Edits to a minibinder against an SMI1/KNR4 family protein

A phenylalanine in a short loop, close to an aspartate and a patch of tyrosines and aliphatic side chains, marked the site on the target, an SMI1/KNR4 family protein from Eubacteriales.

Target sequence: MDNIFYDVRNSEIDTLENELHLKIPKELKEFYLFNGYGFLRGNNINRFMDPLSIIDFRLRRNDYDCFKENVEMEMFKEYEFDKLVFFEADAFTYISIGFSNENEGKIYYYDIEIAESLSEFLIRIQNDENYYLERI

The starting binder had 78 residues in three helices: MSKKAKKLLREFHKKKREFIKAVIEEMEKEGIPKSDIESGREVFALYEDNLEGNEKIKKAYDDWEKAKEKFFLEKLKQ

Predicted structure:
């Protein structure tokens, strides 16, 4: 029913950036440090992934190692080239944040921009957990 | 993503919502309050644990899986 969040330490963000050899957008880093990771209220999964899960998803490790055997998830990699998956909206529904110069901080579902910023995404997804379907 | 792929992606999400709705309705008939069903992850687990033999829900699940497959096959062409 209510949001359920757990703390994120700065060292976990440092590990994320070091393991992936990238710098996450400032707004996402601030979100994790102030709010943590966890679940937004709703009928969907609505999970802000913890830093370790973000690493594991991108590198197809641990809980996500089985994705190597899933052709759909292997084909999904083309959308991860310049974007970092950080939010699991529902089954097989992964939301990402741009980290390249051209798309930094923008929020995507596949290659579809669903918000110009994490702040916009947070407002919209908490108001209507299915809002981004209208953007398809 | 192509227009055809986007259309199939919309259909996938439509079928997902129909499946979720069907599971919630059946659990309510069995006396499980809607407030105890907090996320889509819980809906899917309830299906796996309790409702796989329910023909209406099984059909909704199968329709969802078919829609996913159509979208995936279209993506393969690209």
């Amino acid at each position: 029913m209510d949001n359920i969040f757990y703390d994120v330490r700065n060292s976990e963000i440092d590990t994320l950036e070091n393991e992936l050899h990238l710098k996450i957008p400032k707004e996402l880093k601030e979100f994790y440090l102030f709010n943590g990771y966890g679940f937004l209220r709703g009928n969907n999964i609505n999970r802000f992934m913890d830093p370790l899960s973000i690493i594991d998803f991108r590198l197809r490790r641990n809980d996500y190692d089985c994705f190597k055997e899933n052709v759909e998830m292997e084909m999904f990699k083309e959308y991860e080239f310049d974007k970092l998956v950080f939010f699991e909206a529902d089954a097989f529904t992964y939301i990402s944040i741009g980290f390249s110069n051209e798309n930094e901080g923008k929020i995507y579902y596949y290659d579809i921009e669903i918000a110009e910023s994490l702040s916009e995404f947070l407002i919209r997804i908490q108001n209507d957990e299915n809002y981004y379907l209208e953007r398809i | 993503m192509s227009k055809k792929a986007k259309k199939l992606l919309r259909e996938f999400h439509k079928k997902k919502r129909e499946f979720i709705k069907a599971v919630i309705e059946e659990m309510e008939k069995e006396g499980i309050p809607k407030s105890d069903i907090e996320s889509g992850r819980e809906v899917f687990a309830l299906y796996e644990d309790n409702l796989e033999g329910n023909e209406k829900i099984k059909k909704a699940y199968d329709d969802w899986e078919k829609a996913k497959e159509k979208f995936f096959l279209e993506k393969l062409k690209q």

All structures were predicted by computer, and all outcomes were calculated from the modelled interfaces rather than measured.

The first variant, G40D, altered a helix 2 glycine whose backbone hydrogen-bonded to that of target Asn43. It scored level with the starting design, which remained the running best. The aspartate lay against target Asp90, where repulsion between like charges may have cancelled any benefit of the contact.

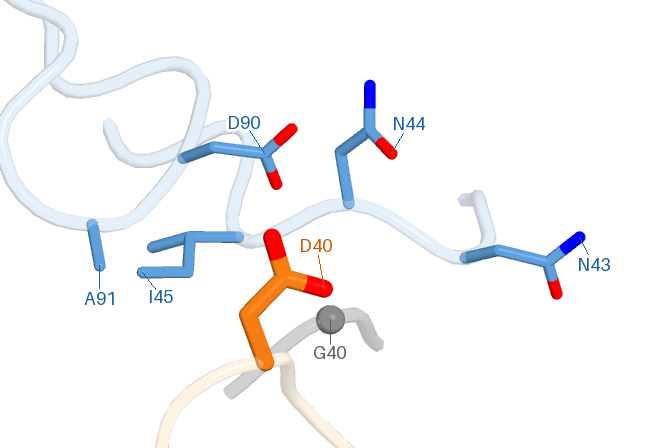
G40D near target Asn43 and Asp90, with the old residue gray, the new one orange and target residues blue. Each close-up shows one of several predicted models, with close polar atoms joined by dashes; the description keeps to bonds found in a majority of the models.

E38N replaced a loop glutamate that only grazed target Met1, Gly42 and Asn43. This variant outperformed the start in silico and became the running best. The binder shifted, setting Asn38 against target Phe39 and Ile20 against target Ala91, while binder Arg17 took over from Lys16 in the salt bridge to target Asp90. The gain may have come from this wider rearrangement.

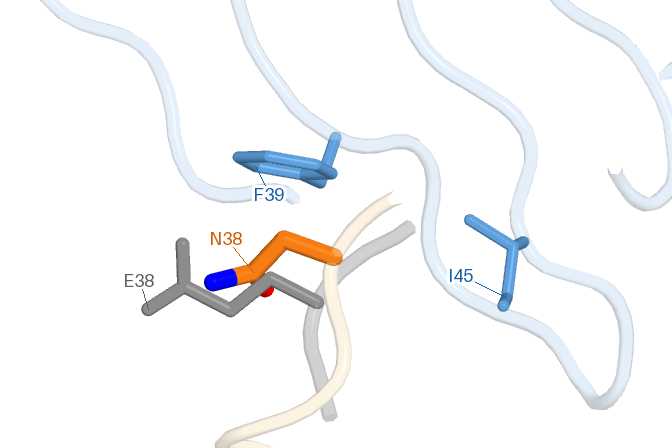
E38N near target Phe39 and Ile45, with the old binder laid onto the new pose.

N38M then exchanged that asparagine, resting on target Phe39, for methionine. Predicted binding was weaker, and the asparagine stayed. Methionine also reached Phe39, but binder His13 lost its packing against target Tyr109, suggesting that the longer side chain disturbed the fit elsewhere.

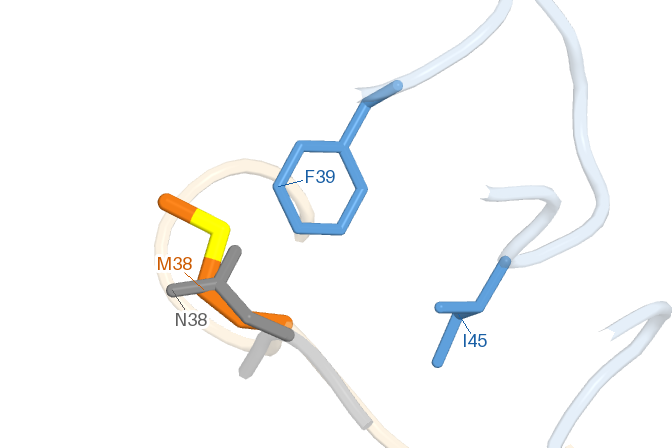
N38M beside target Phe39 and Ile45.

K16A and E28S came together in helix 1. Lys16 had hydrogen-bonded to target Thr93 and the Ala91 backbone, whereas Glu28 had no lasting partner on the target. The pair scored below the running best and was dropped. Ala16 made no stable target contact, so the lost hydrogen bonds may have mattered, although neither edit was tested alone.

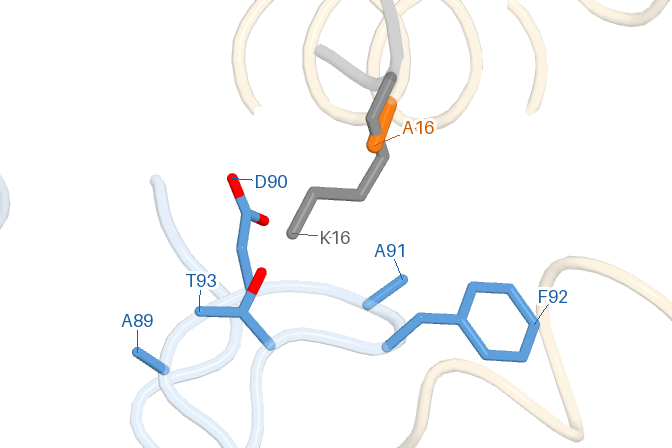
K16A near target Ala91 and Thr93.

H13F and W64F changed a helix 1 histidine that touched target Thr93 and Leu133 and hydrogen-bonded to Tyr109, and a helix 3 tryptophan lying on target Phe92. The variant was far inferior by the score and was discarded. It could not be placed reliably on the target, so no contacts were available to explain the loss.

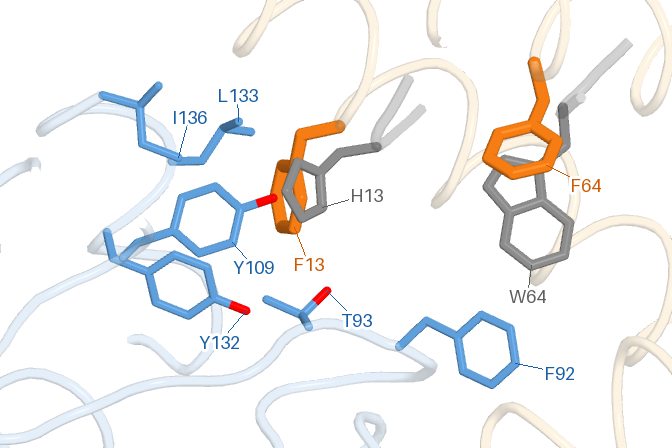
H13F and W64F with target Phe92, Tyr109 and Leu133.

F12M and H13M replaced the same histidine and its neighbour, a phenylalanine that skimmed target Glu72 and Tyr109. Predicted binding was stronger, and both edits were carried forward. Met12 rested on target Glu72, and Met13 settled among target Tyr109, Leu133 and Ile136. A flexible nonpolar chain plausibly suited this hydrophobic patch, though either edit could have contributed.

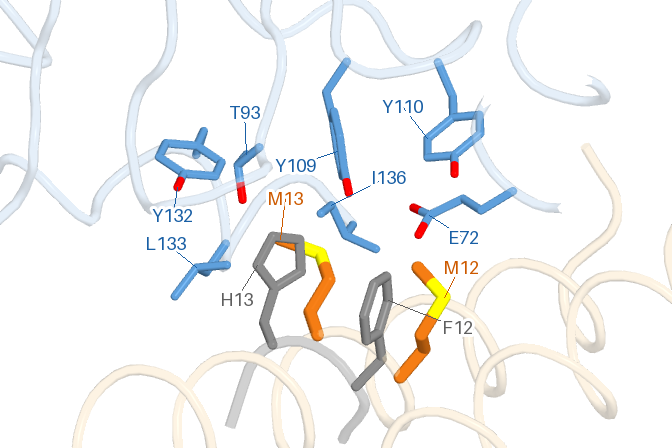
F12M and H13M with target Glu72, Tyr109, Leu133 and Ile136.

R10K and I20V also fell in helix 1. Arg10 had hydrogen-bonded to the target backbone at Leu133 and Ile136, and Ile20 had touched target Ala91 and Phe92. The variant scored above the running best and replaced it. Lys10 lay against target Ile136 and Val20 against target Ala91, while binder Arg17 moved its packing from target Leu133 to Asp90. The smaller side chains may have let the helix seat better, but the contacts gave no clear explanation.

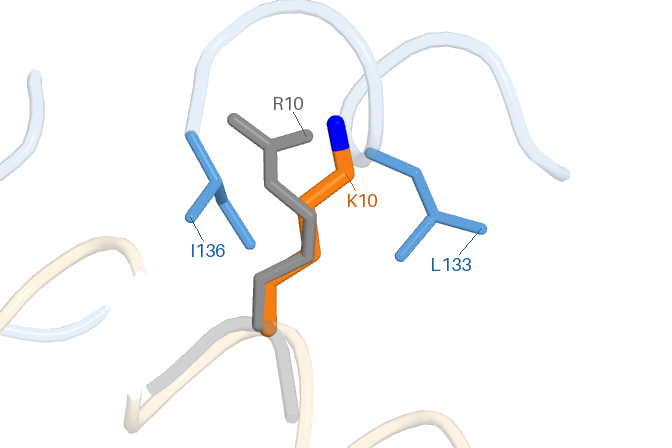
R10K beside target Leu133 and Ile136.

M1E and K34P altered loop residues of the binder. Met1 had leaned on target Tyr110 and made a backbone hydrogen bond to Asp111, and Lys34 had bonded to the backbone of target Asn43. The pair underperformed severely in silico and was rejected. No dependable bound arrangement emerged, leaving it open whether the new charge, the rigid proline or both were responsible.

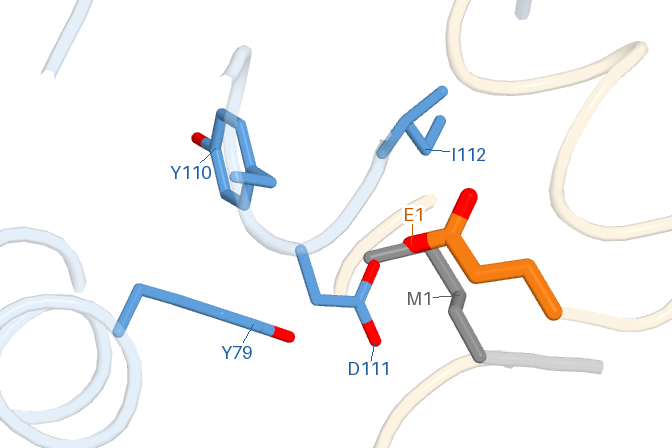
M1E near target Tyr110 and Asp111.

M12H and M13I revisited the adjacent methionines, the first on target Glu72 and the second among target Tyr109, Tyr132, Leu133 and Ile136. The score was essentially unchanged, so the methionines stayed. His12 hydrogen-bonded to target Glu72, and Ile13 still touched target Tyr109 and Leu133. The patch appeared to tolerate another aliphatic residue, unless the edits offset each other.

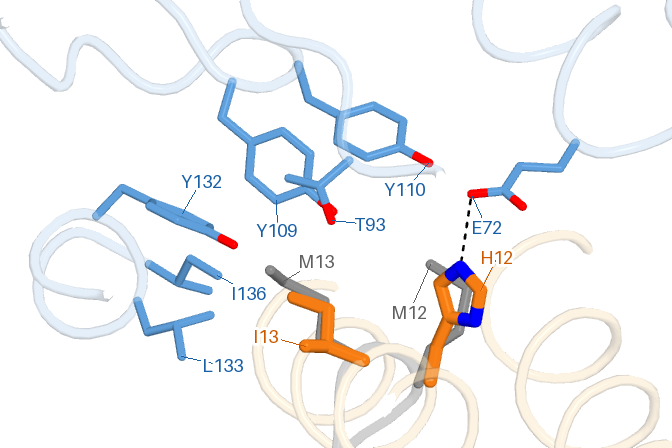
M12H and M13I with target Glu72, Tyr109 and Leu133.

F44L and F72K removed a helix 2 ring that contacted target Phe92 and a helix 3 ring that covered target Val71 and Met75. Inferior by the score, this variant was set aside. Leu44 still met target Phe92, but Lys72 reached only target Met75. A charged residue may have covered that nonpolar surface poorly, although the leucine could share the blame.

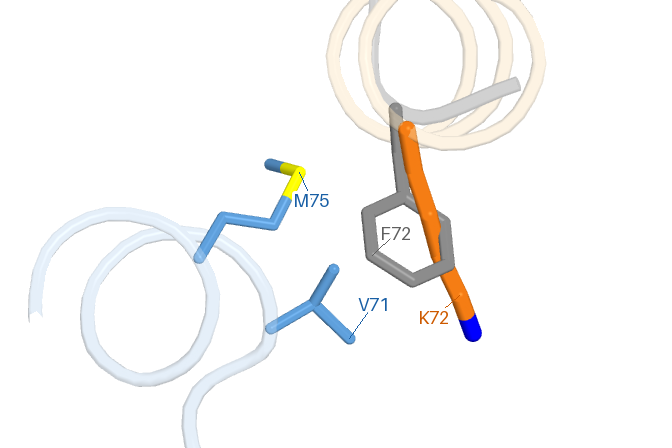
F72K beside target Val71 and Met75.

R17E and W64Y changed the arginine that paired with target Asp90 and hydrogen-bonded to Asn130, along with the tryptophan on target Phe92. Predicted binding was much weaker, and neither edit was kept. Both new side chains made only glancing contact with the target. Swapping a salt bridge for like charges was a likely cost, possibly compounded by the lost tryptophan packing.

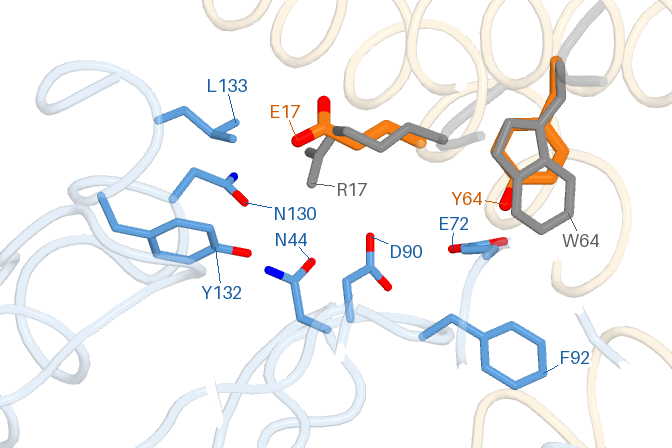
R17E and W64Y with target Asp90, Phe92 and Asn130.

K16S and F44D replaced residues that both touched target Phe92, the lysine also hydrogen-bonding to target Ala91 and Thr93. The variant was superior by the score and became the running best. Ser16 hardly reached the target and Asp44 stayed against Phe92. Meanwhile, binder Phe19 gained contact with Phe92, and binder Arg17 with target Tyr132 and Leu133. These indirect gains may explain the result, since shortening residue 16 had not helped in the earlier alanine variant.

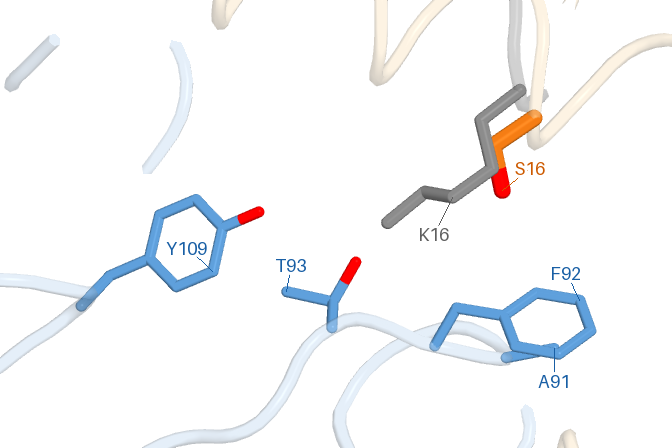
K16S near target Ala91, Phe92 and Thr93.

S16K and N38D restored lysine in place of a serine that brushed target Ala91 and Phe92, and put a charge on the loop residue touching target Phe39. The combination scored far below the running best and was dropped. Lys16 regained its bond to target Thr93 and Asp38 stayed on Phe39, but binder Lys10 lost its packing on target Ile136, and binder Arg17 its packing on target Asp90 and its bond to Tyr132. Either edit might have unsettled helix 1.

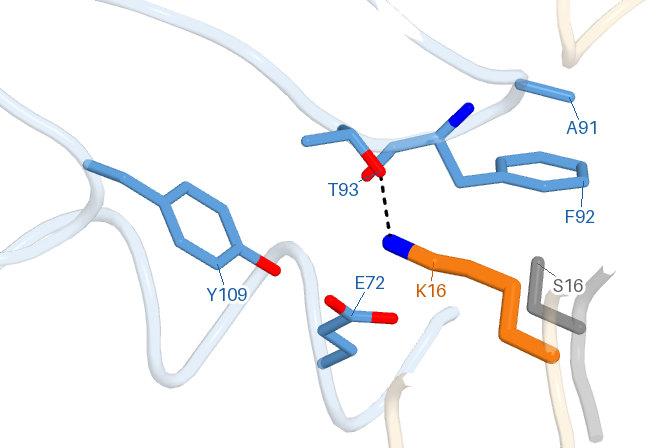
S16K near target Phe92 and Thr93.

F19E and D44L changed residues in helices 1 and 2 that both lay against target Phe92. This pair underperformed by a wide margin in silico and was not retained. Leu44 kept that contact, but Glu19 found no steady partner, and binder Val20 also left Phe92. Reduced nonpolar cover of the ring was a plausible cause, though the edits were not separated.

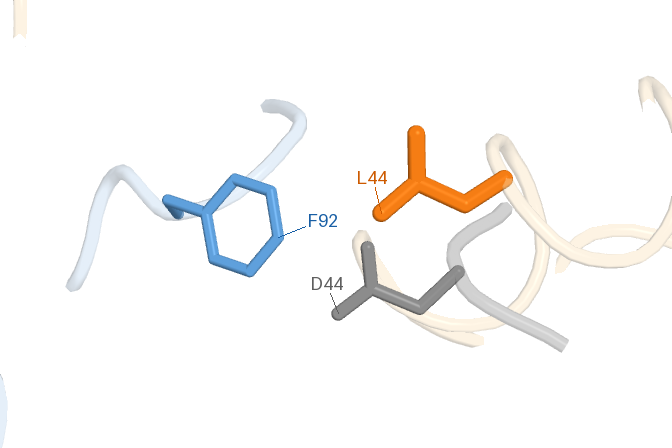
D44L beside target Phe92.

M12N replaced a methionine that by now only grazed target Glu72, Tyr109 and Tyr110. Predicted binding was about the same, and the running best stood. Asn12 held no persistent target contact, suggesting that this position mattered little and that the earlier double-methionine gain owed more to position 13.

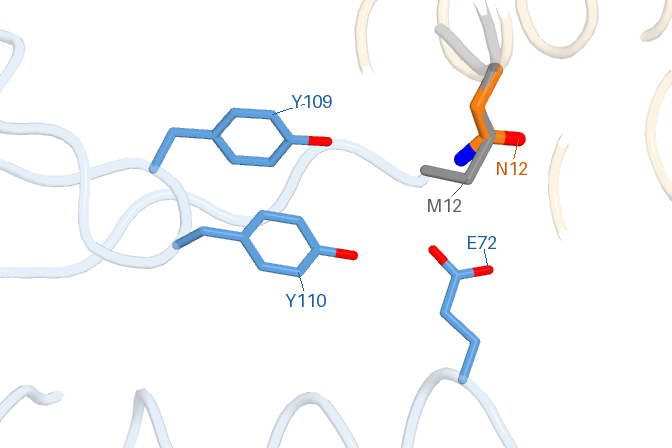
M12N near target Glu72, Tyr109 and Tyr110.

G40H added a ring to the helix 2 glycine, which now made a backbone hydrogen bond to target Glu88. The variant was far inferior by the score, and glycine was retained. His40 pressed against target Ile45, Asp90, Ala91 and Phe92 and bonded to the nearby backbone, but binder Lys10, Arg17 and Arg41 lost packing on target Ile136, Asp90 and Cys66, respectively. The added bulk probably won local contacts at the expense of the overall fit.

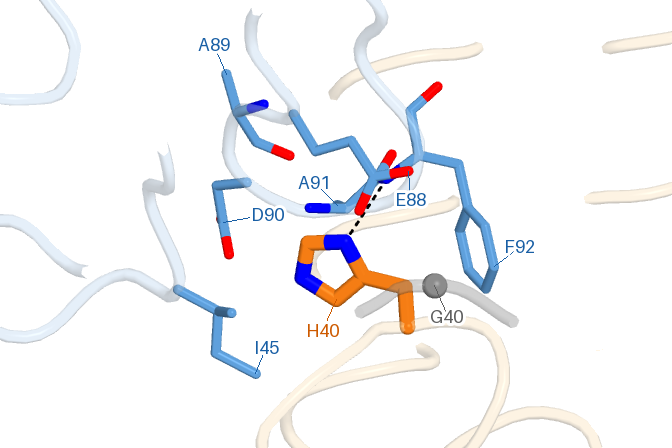
G40H among target Ile45, Glu88, Asp90 and Phe92.

The overall best design was the one reached with K16S and F44D, which also carried E38N, F12M, H13M, R10K and I20V. It scored far above the start, and its interface was predicted with confidence.

Final sequence: MSKKAKKLLKEMMKKSREFVKAVIEEMEKEGIPKSDINSGREVDALYEDNLEGNEKIKKAYDDWEKAKEKFFLEKLKQ

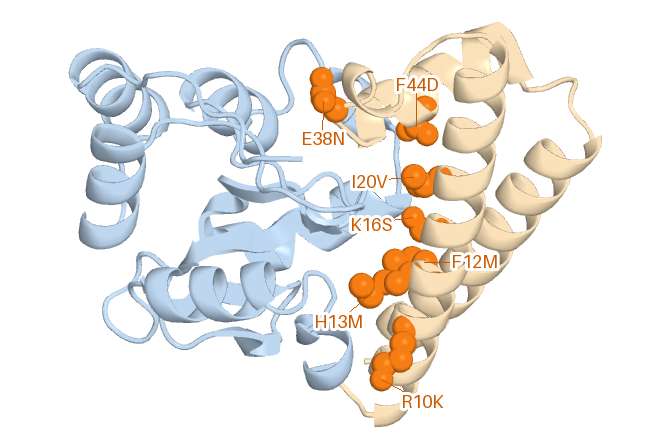
The final complex, with the target pale blue, the binder pale orange and side chains that differ from the start as orange spheres.

Taken together, the predictions favored an aliphatic residue at binder position 13 against target Tyr109 and Leu133, and arginine at 17 opposite target Asp90. They also favored asparagine at 38 on target Phe39, little bulk at 40, and serine at 16 combined with aspartate at 44. Binder Phe19, Val20 and Trp64 gave nonpolar cover to target Phe92, as binder Phe72 did to target Val71 and Met75. Binder Met1, Lys10, Lys34 and Arg41 extended the modelled interface to target Tyr110, Ile136, Asn43 and Asp63, respectively, while position 12 was permissive.

The predictions disfavored histidine at binder position 40 and methionine at 38. On the less direct evidence of paired edits, they also argued against acidic residues at 1, 17, 19 and 38, phenylalanine at 13, alanine at 16, proline at 34, leucine at 44, smaller rings at 64 and lysine at 72.